Reading a nanobody interface on a NIL domain-containing protein

The target, a NIL domain-containing protein or one domain of it: MVLNIVKNNQEVSDIAGCVKEVFGNSDVSVKKDYGISVDIAVIGENGLHSLEGLKELESYFNDYDIRIW

The starting nanobody: EVQLLESGGGLVQAGDSLRLSCAASGRTSSIKIMGWFRQAPGKEREFVAAIGLRSGTTYYADSVKGRFTISRDNAKNTVYLQMNSLKPEDTAIYYCAALRSPFYSKFRNPDGYDYWGQGTQVTVSS

Backbone model:
């Protein structure tokens, strides 16, 4: 799964840290930084690419700050 | 509710090491981030370090990078701050804080944290 997240002047490493907290032991990496937004890949077990994980993540960000490709 | 209890503060000399502990109790399953802040007399509370309790990801203020290490023991619901190479400028009340949301804009801002400990004094003499 790849997430596109608007940076809103935040450090990319901080954004990736938030994603890791939601998806746990999933492999989380920065795929591409577009300047105003960043693609973060989420791969693996324990952090499941599930609707519940995405709902939790969206509760921490504004809805329009996160897009799934 | 969550209660945070700091320990390990004290008076040390410059160059010494000190380890702070923060034990969390109560409804701790809701906590995503735990961190340390400090406040020197006449100054604003400043970010020191934070750790993601699930991921183990660590964050540090530039002024403490390479000298301080935050770690966790999830079995004990406790985080630690190992402070090495202490300087007189590190003198402050150190506060433990807990955040229920891993919002990336809240890690470094004290106003975003949900729960606070009472603080522990660290004094570094020259």
């Amino acid at each position: 799964m790849v997430l596109n997240i608007v940076k809103n002047n935040q450090e990319v490493s901080d954004i990736a840290g938030c994603v890791k907290e939601v998806f746990g032991n999933s492999d989380v990496s920065v795929k591409k930084d577009y300047g105003i937004s960043v693609d973060i890949a989420v791969i693996g077990e324990n952090g499941l690419h599930s609707l519940e994980g995405l709902k939790e993540l969206e509760s921490y960000f504004n809805d329009y700050d996160i897009r799934i490709w | 509710e969550v209660q945070l209890l700091e320990s390990g503060g004290g008076l040390v000399q410059a160059g010494d090491s000190l380890r702070l502990s923060c034990a969390a109790s109560g409804r701790t399953s809701s906590i995503k981030i735990m961190g340390w802040f400090r406040q020197a007399p006449g100054k604003e509370r400043e970010f020191v370090a934070a750790i993601g309790l699930r991921s183990g990801t660590t964050y540090y203020a530039d002024s403490v990078k390479g000298r301080f290490t935050i770690s966790r023991d999830n079995a004990k619901n406790t985080v630690y701050l190992q402070m090495n190479s202490l300087k007189p400028e590190d003198t402050a009340i150190y506060y433990c804080a807990a955040l229920r949301s891993p919002f990336y804009s809240k890690f470094r801002n004290p106003d975003g944290y949900d729960y606070w400990g009472q603080g522990t004094q660290v004094t570094v003499s020259s």

The site on the target takes in two helical stretches, around Asp14 to Val22 and Glu52 to Ser59, along with loop residues Asn8, Gln10, Gly24 and Tyr60 to Asn62. Numbering runs sequentially along each chain, without an antibody scheme. Every complex here is a model, and every binding outcome is a prediction drawn from it, not a measurement. The starting nanobody, our initial running best, has no dependable placement on the target.

Problem. What happens when the binder's Lys106, in the CDR3 loop, is swapped to Phe?

Solution. The modelled interaction gets stronger, and this design becomes the running best. With no reliable pose before, Lys106 has no contacts to compare. Phe106 rests against the target's Gln10, Ile15, Cys18 and Tyr64. That patch is largely nonpolar, so it probably suits an aromatic ring better than a flexible, charged chain.

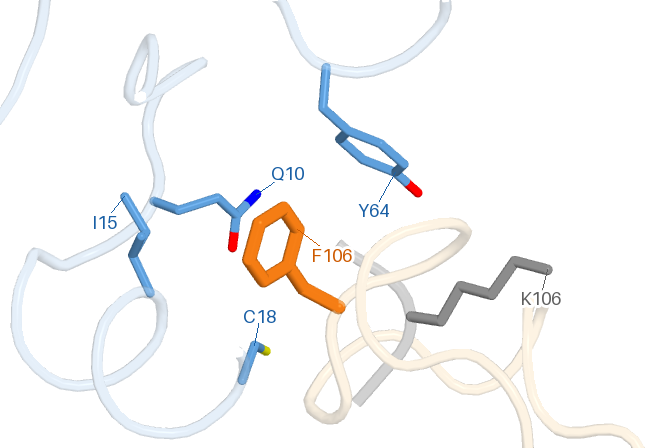
Lys106 to Phe beside the target's Gln10, Ile15, Cys18 and Tyr64, with the old side chain gray, the new one orange and target residues blue. Throughout, dashed lines are the polar contacts of just the one model drawn; a bond that most other predictions lack is treated as absent in the text.

Problem. Nearby in CDR3, how does the binder respond to Tyr104 to Trp?

Solution. Predicted binding is much weaker, so Tyr104 stays. The tyrosine lies against the target's Tyr60 and Tyr64, and its backbone hydrogen-bonds to Tyr64. With Trp, the model cannot place the nanobody with confidence. The larger double ring may not fit that space.

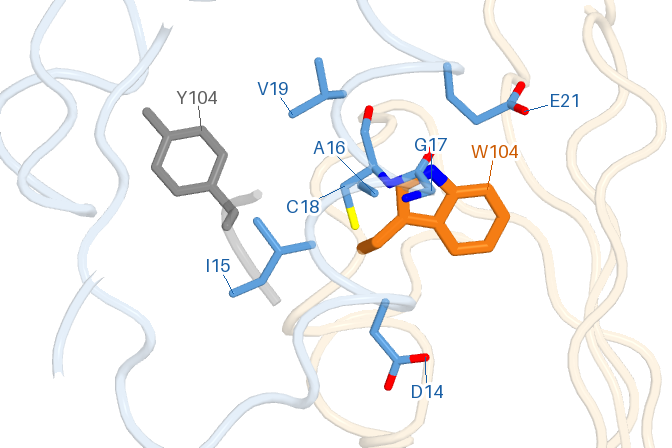
Tyr104 to Trp, laid onto the earlier pose, with target residues Asp14 to Val19 and Glu21.

Problem. Turning to the binder's CDR2 loop, what does Ser55 to Asn do?

Solution. The swap is predicted to be helpful and joins the running best. Ser55 touches the target's Lys20 and hydrogen-bonds to Glu21. Asn55 keeps the bond from its own backbone to Glu21, reaches that residue's backbone with its side chain, and packs against Glu21 and Gly24.

The pose shifts too. The binder's Arg54 gains contact with the target's Val22 and Glu56, and the binder's Gly56 bonds to Glu21, while some contacts of binder residues Lys32, Arg54 and Ser101 lapse. The longer amide may seat the whole loop better.

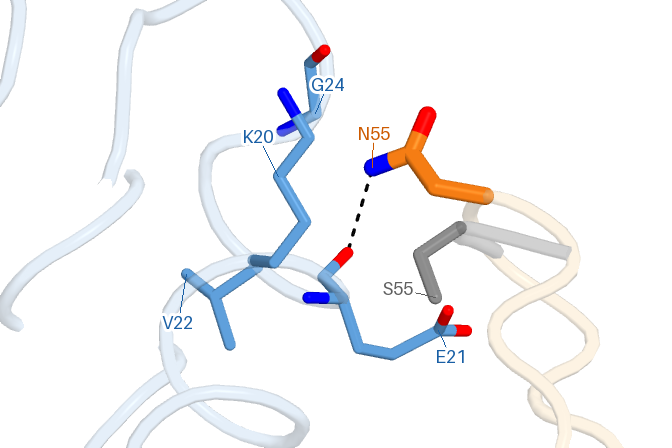
Ser55 to Asn, with the old binder laid onto the new pose, beside the target's Lys20, Glu21, Val22 and Gly24.

Problem. What follows from making Pro102 to Lys, Phe103 to Pro and Gly112 to Tyr together in CDR3?

Solution. The modelled interaction gets much stronger, and all three swaps enter the running best. Where Pro102 touches the target's Ser59 and Tyr60, Lys102 touches only Ser59. Phe103 has a backbone bond to Ser59 and covers Tyr60 to Asn62, whereas Pro103 just rests on Phe61. Position 112 makes no lasting contact either way.

The new contacts appear next door: the binder's Tyr104 packs against the target's Ser59 and pairs backbone to backbone with Ser59 and Tyr60, although the binder's Phe107 leaves Cys18. Moving the rigid proline may reshape the loop for this pairing, but no single swap can take the credit.

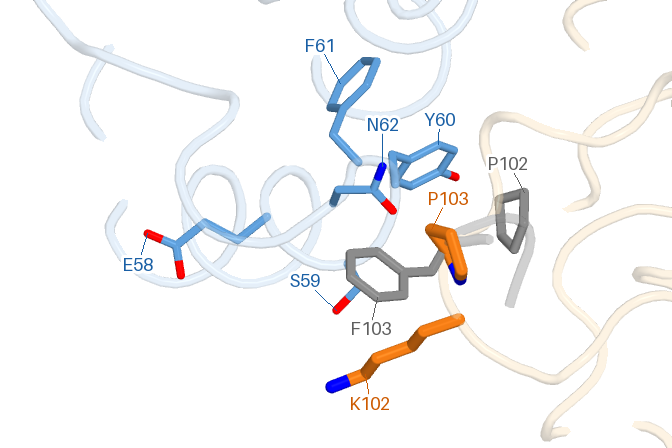
Pro102 to Lys and Phe103 to Pro, alongside the target's Glu58 to Asn62.

Problem. Suppose the binder takes Asn55 to Ser, Tyr104 to Trp and Phe106 to Lys at once. How does it fare?

Solution. Predicted binding is far weaker, and the running best stands. Ser55 still bonds to the target's Glu21 but gives up Gly24. Trp104 touches the target's Tyr60 without the tyrosine's backbone pairing, and Lys106 holds nothing steadily where Phe106 lies against Asn8 and Gln10. Neighboring CDR2 contacts fade as well. Both loops loosen, and the blame cannot be apportioned.

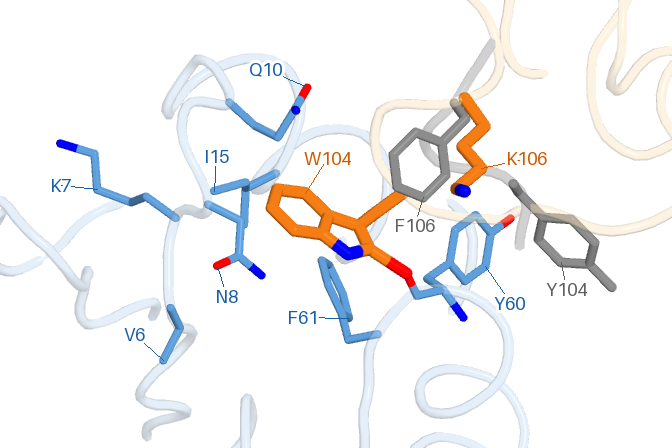
Tyr104 to Trp and Phe106 to Lys, with the old binder laid onto the new pose, near the target's Asn8, Gln10, Ile15, Tyr60 and Phe61.

Problem. What about Arg54 to Phe and Asn55 to Glu in CDR2, with Arg108 to Gly in CDR3?

Solution. The combination is predicted to be very harmful and is dropped. In the running best, Arg54 forms a salt bridge with the target's Glu52, Arg108 forms one with Asp14, and Asn55 bonds to Glu21. The variant has no trustworthy pose. Removing positive charges and adding a negative one plausibly clashes with this acidic surface, though the swaps are not separated.

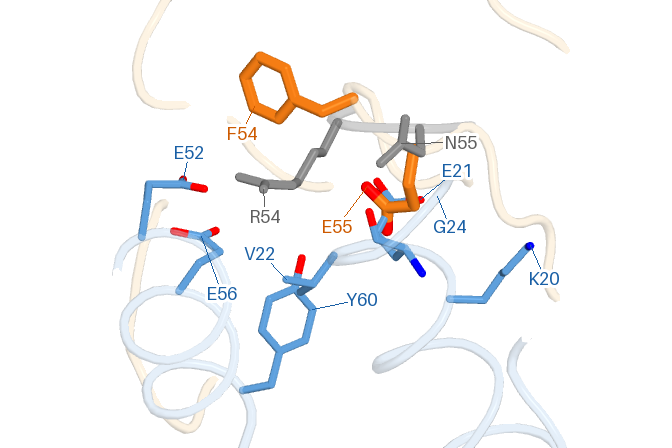
Arg54 to Phe and Asn55 to Glu, laid onto the earlier pose, near the target's Glu21, Val22, Glu52 and Glu56.

Problem. How does Lys102 to Tyr, alone in CDR3, affect the design?

Solution. The modelled interaction gets much weaker, so Lys102 remains. The lysine touches only the target's Ser59, while Tyr102 adds Phe61 and Asn62 and hydrogen-bonds to the Phe61 backbone. Meanwhile, the binder's Ser105 stops packing against Tyr60, and its Phe106 leaves Asn8. The ring may win its contacts by displacing the rest of the loop.

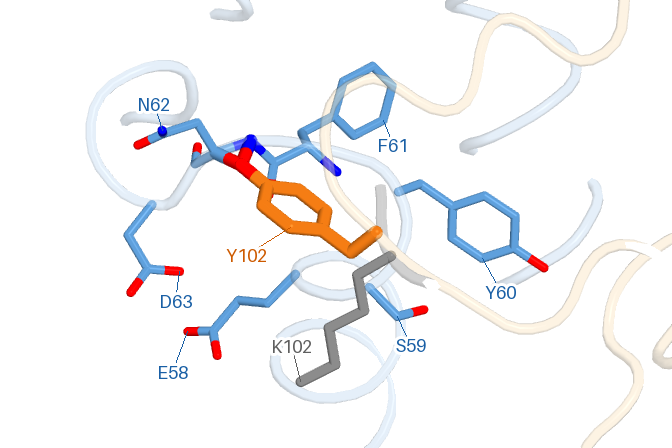
Lys102 to Tyr, beside the target's Glu58 to Asp63.

Problem. What if the binder's Asn55 returns to Ser with nothing else changed?

Solution. Predicted binding drops sharply, and Asn55 is retained. Its hold on the target's Glu21 and Gly24 gives way to a complex the model cannot settle. This agrees with the earlier comparison of these residues, and suggests that serine is too short to support CDR2 as the amide does.

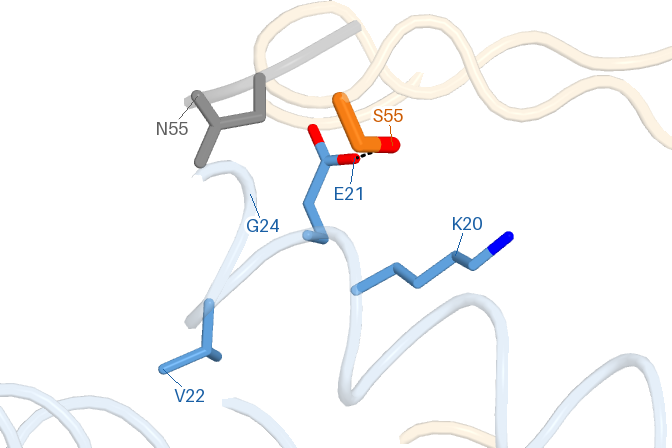
Asn55 to Ser, with the target's Lys20, Glu21, Val22 and Gly24.

Problem. What comes of Arg54 to Lys in CDR2, together with Lys102 to Ile and Tyr104 to Arg in CDR3?

Solution. This step is predicted to be very harmful, leaving the running best unchanged. Lys54 forms a salt bridge with the target's Glu56 instead of Glu52, and loses arginine's packing against Glu21 and Val22. Ile102 only grazes the target's Ser59 and Tyr60. Arg104 reaches Asn8 and Asp65 but abandons Ser59, and the binder's Pro103 and Ser105 come off Phe61. The new charge pairs apparently cannot repay the lost fit, whichever swap matters most.

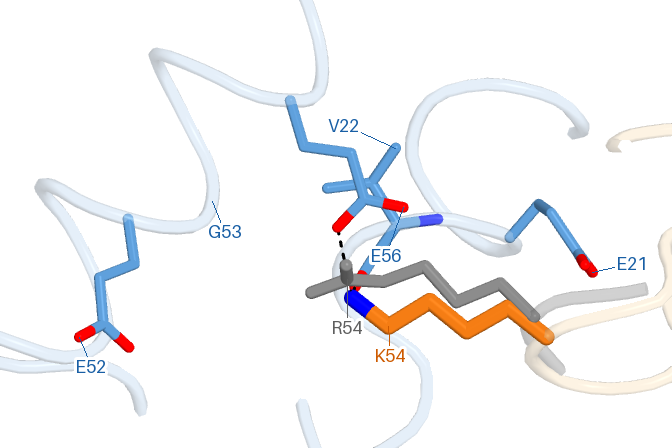
Arg54 to Lys, among the target's Glu21, Val22, Glu52, Gly53 and Glu56.

Problem. The binder's Tyr59 lies in CDR2, near the target's Asp14. What does Tyr59 to Arg do?

Solution. Predicted binding is much weaker, and the tyrosine stays. Tyr59 lies against the target's Asp14 and Gly17 and hydrogen-bonds to the backbone of Gly17 and Cys18. Arg59 trades this for a salt bridge with Asp14 and contact with Ser13. The pose shifts, and the binder's Tyr104 loses the target's Ser59. A flat ring with a hydroxyl seems to fit the helix at its glycine better than a complementary charge does.

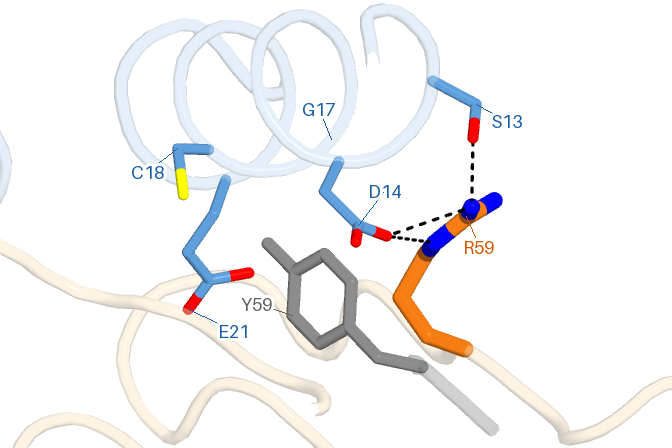
Tyr59 to Arg, beside the target's Ser13, Asp14, Gly17, Cys18 and Glu21.

Problem. And if Tyr59 to Arg comes with Pro103 to Trp and Tyr104 to Leu in CDR3?

Solution. The modelled interaction again gets much weaker, and none of these is kept. Arg59 once more leaves the target's Gly17 and Cys18 for Ser13 and Asp14. Trp103 touches Asn62 instead of Phe61, while Leu104 holds the target's Tyr60 but not its Ser59. Gains elsewhere, including a salt bridge from the binder's Lys102 to Asp63, do not rescue the design.

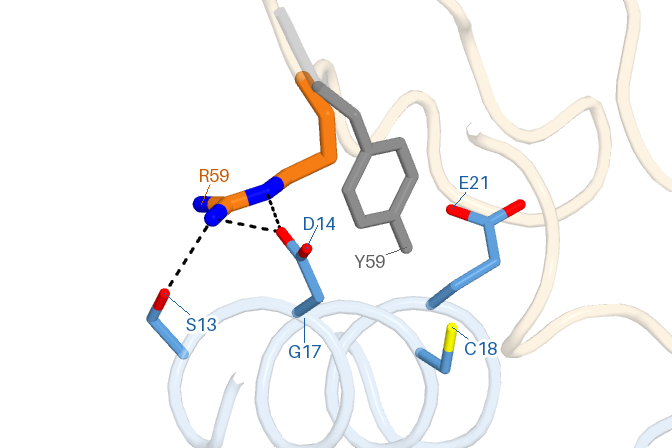
Tyr59 to Arg in the combined variant, with the target's Ser13, Asp14, Gly17, Cys18 and Glu21.

Problem. What is the effect of the binder's Tyr104 to Phe, which removes a hydroxyl?

Solution. The swap is predicted to be harmless but no real gain, so the running best keeps Tyr104. Phe104 preserves the packing and backbone pairing with the target's Ser59 and Tyr60, and the binder's Arg108 adds a salt bridge to Glu11. The hydroxyl appears dispensable as long as the ring stays the same size.

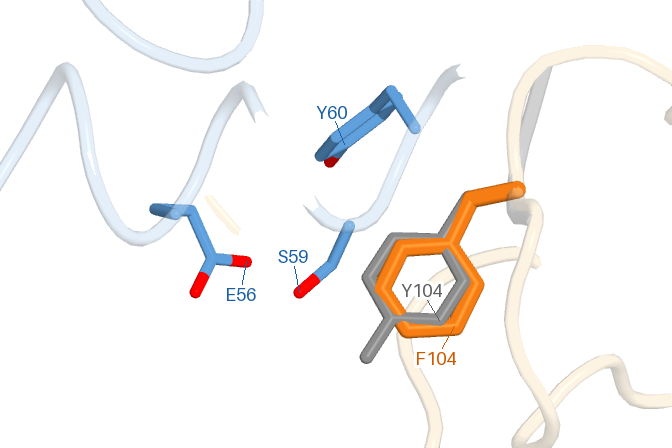
Tyr104 to Phe, near the target's Glu56, Ser59 and Tyr60.

Problem. Back in CDR2, where does Arg54 to Tyr lead?

Solution. Predicted binding is weaker, and Arg54 remains. Tyr54 keeps its backbone bond and packing with the target's Glu21, but loses Val22, Glu56 and the salt bridge to Glu52. The binder's Asn55 and Pro103 also slip off Gly24 and Phe61. Arginine's reach and charge probably let it span both helices.

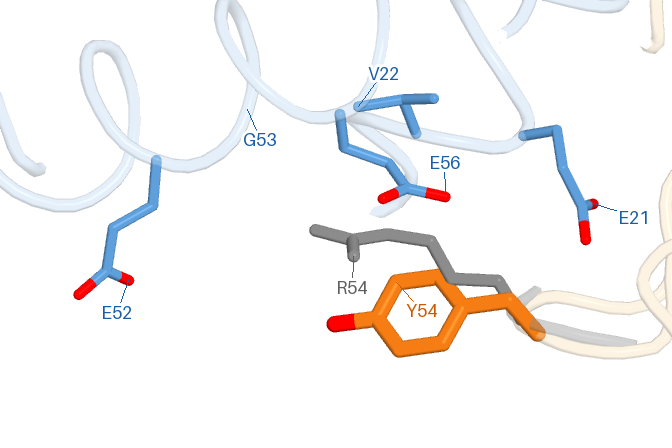
Arg54 to Tyr, among the target's Glu21, Val22, Glu52, Gly53 and Glu56.

Problem. How does the binder's Gly52 to Lys, also in CDR2, turn out?

Solution. It is predicted to be very harmful, so the glycine stays. Gly52 only brushes the target's Glu21, yet with Lys no reliable pose emerges. That faint contact does not explain the loss. There may be no room for a long side chain, or the loop may need glycine's flexibility.

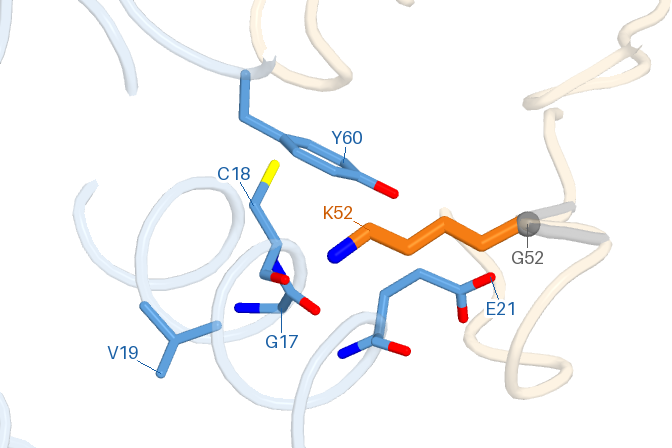
Gly52 to Lys, laid onto the earlier pose, near the target's Gly17, Cys18, Val19, Glu21 and Tyr60.

Problem. What happens at another CDR2 glycine, with Gly56 to Tyr?

Solution. The modelled interaction is about unchanged, and the running best keeps Gly56. Both residues bond to the target's Glu21 through their backbone, and the ring adds no contact, so it probably points away. The binder's Phe106 leaves Asn8 at no evident cost.

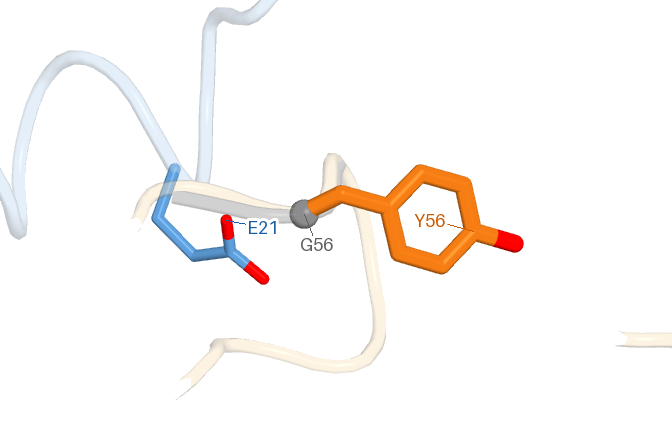
Gly56 to Tyr, beside the target's Glu21.

Problem. In CDR3, what does Ser105 to Asp bring?

Solution. Predicted binding is far weaker, so Ser105 is kept. The serine hydrogen-bonds to the target's Gln10 and the Tyr60 backbone, and nestles against Tyr60 and Phe61. Asp105 hardly reaches Gln10, and the binder's Tyr104 loses the target's Ser59. A carboxylate cannot donate a hydrogen bond as the hydroxyl does, and is likely unwelcome in this snug spot.

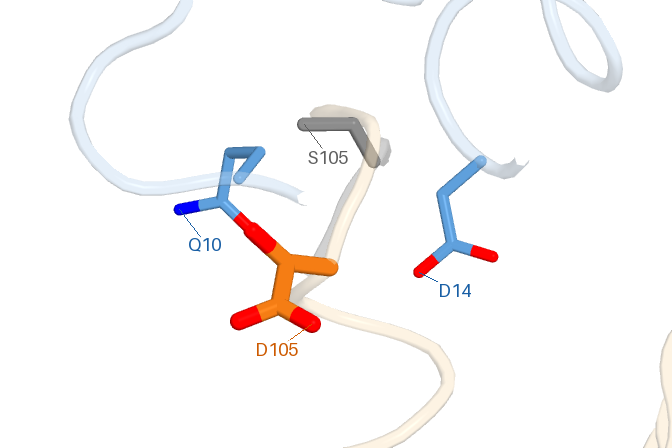
Ser105 to Asp, with the old binder laid onto the new pose, near the target's Gln10 and Asp14.

The best design overall carries Ser55 to Asn, Pro102 to Lys, Phe103 to Pro, Lys106 to Phe and Gly112 to Tyr. Its pose is confidently modelled, and its predicted binding is far stronger than the start's.

Its sequence: EVQLLESGGGLVQAGDSLRLSCAASGRTSSIKIMGWFRQAPGKEREFVAAIGLRNGTTYYADSVKGRFTISRDNAKNTVYLQMNSLKPEDTAIYYCAALRSKPYSFFRNPDYYDYWGQGTQVTVSS

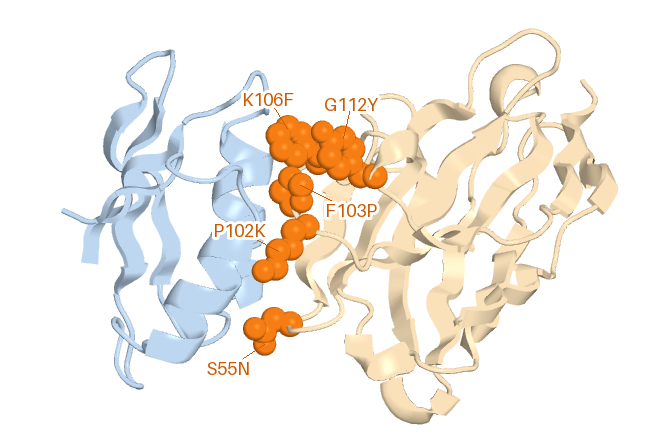
The final complex, with the target pale blue, the binder pale orange and side chains that differ from the start as orange spheres.

What does this target want from a binder? The predictions favor a CDR2 that surrounds the target's Glu21 with backbone hydrogen bonds from positions 53 to 57. Within that loop they favor glycine at 52, a long, positive arginine at 54 reaching the target's Glu52, an amide at 55, and tyrosine at 59 lying against the helix. Position 56 tolerates a ring.

In CDR3, they favor backbone pairing with the target's Ser59 and Tyr60, supported by Lys102 and Pro103, a Tyr or Phe at 104, a small hydroxyl at 105 and an aromatic ring at 106. The binder's Lys32 and Arg108 meet the target's Glu56 and Asp14, though neither is tested alone. The models argue against Trp at 104, Tyr at 102, Lys at 52, Asp at 105, and trading a well-fitted ring for a salt bridge.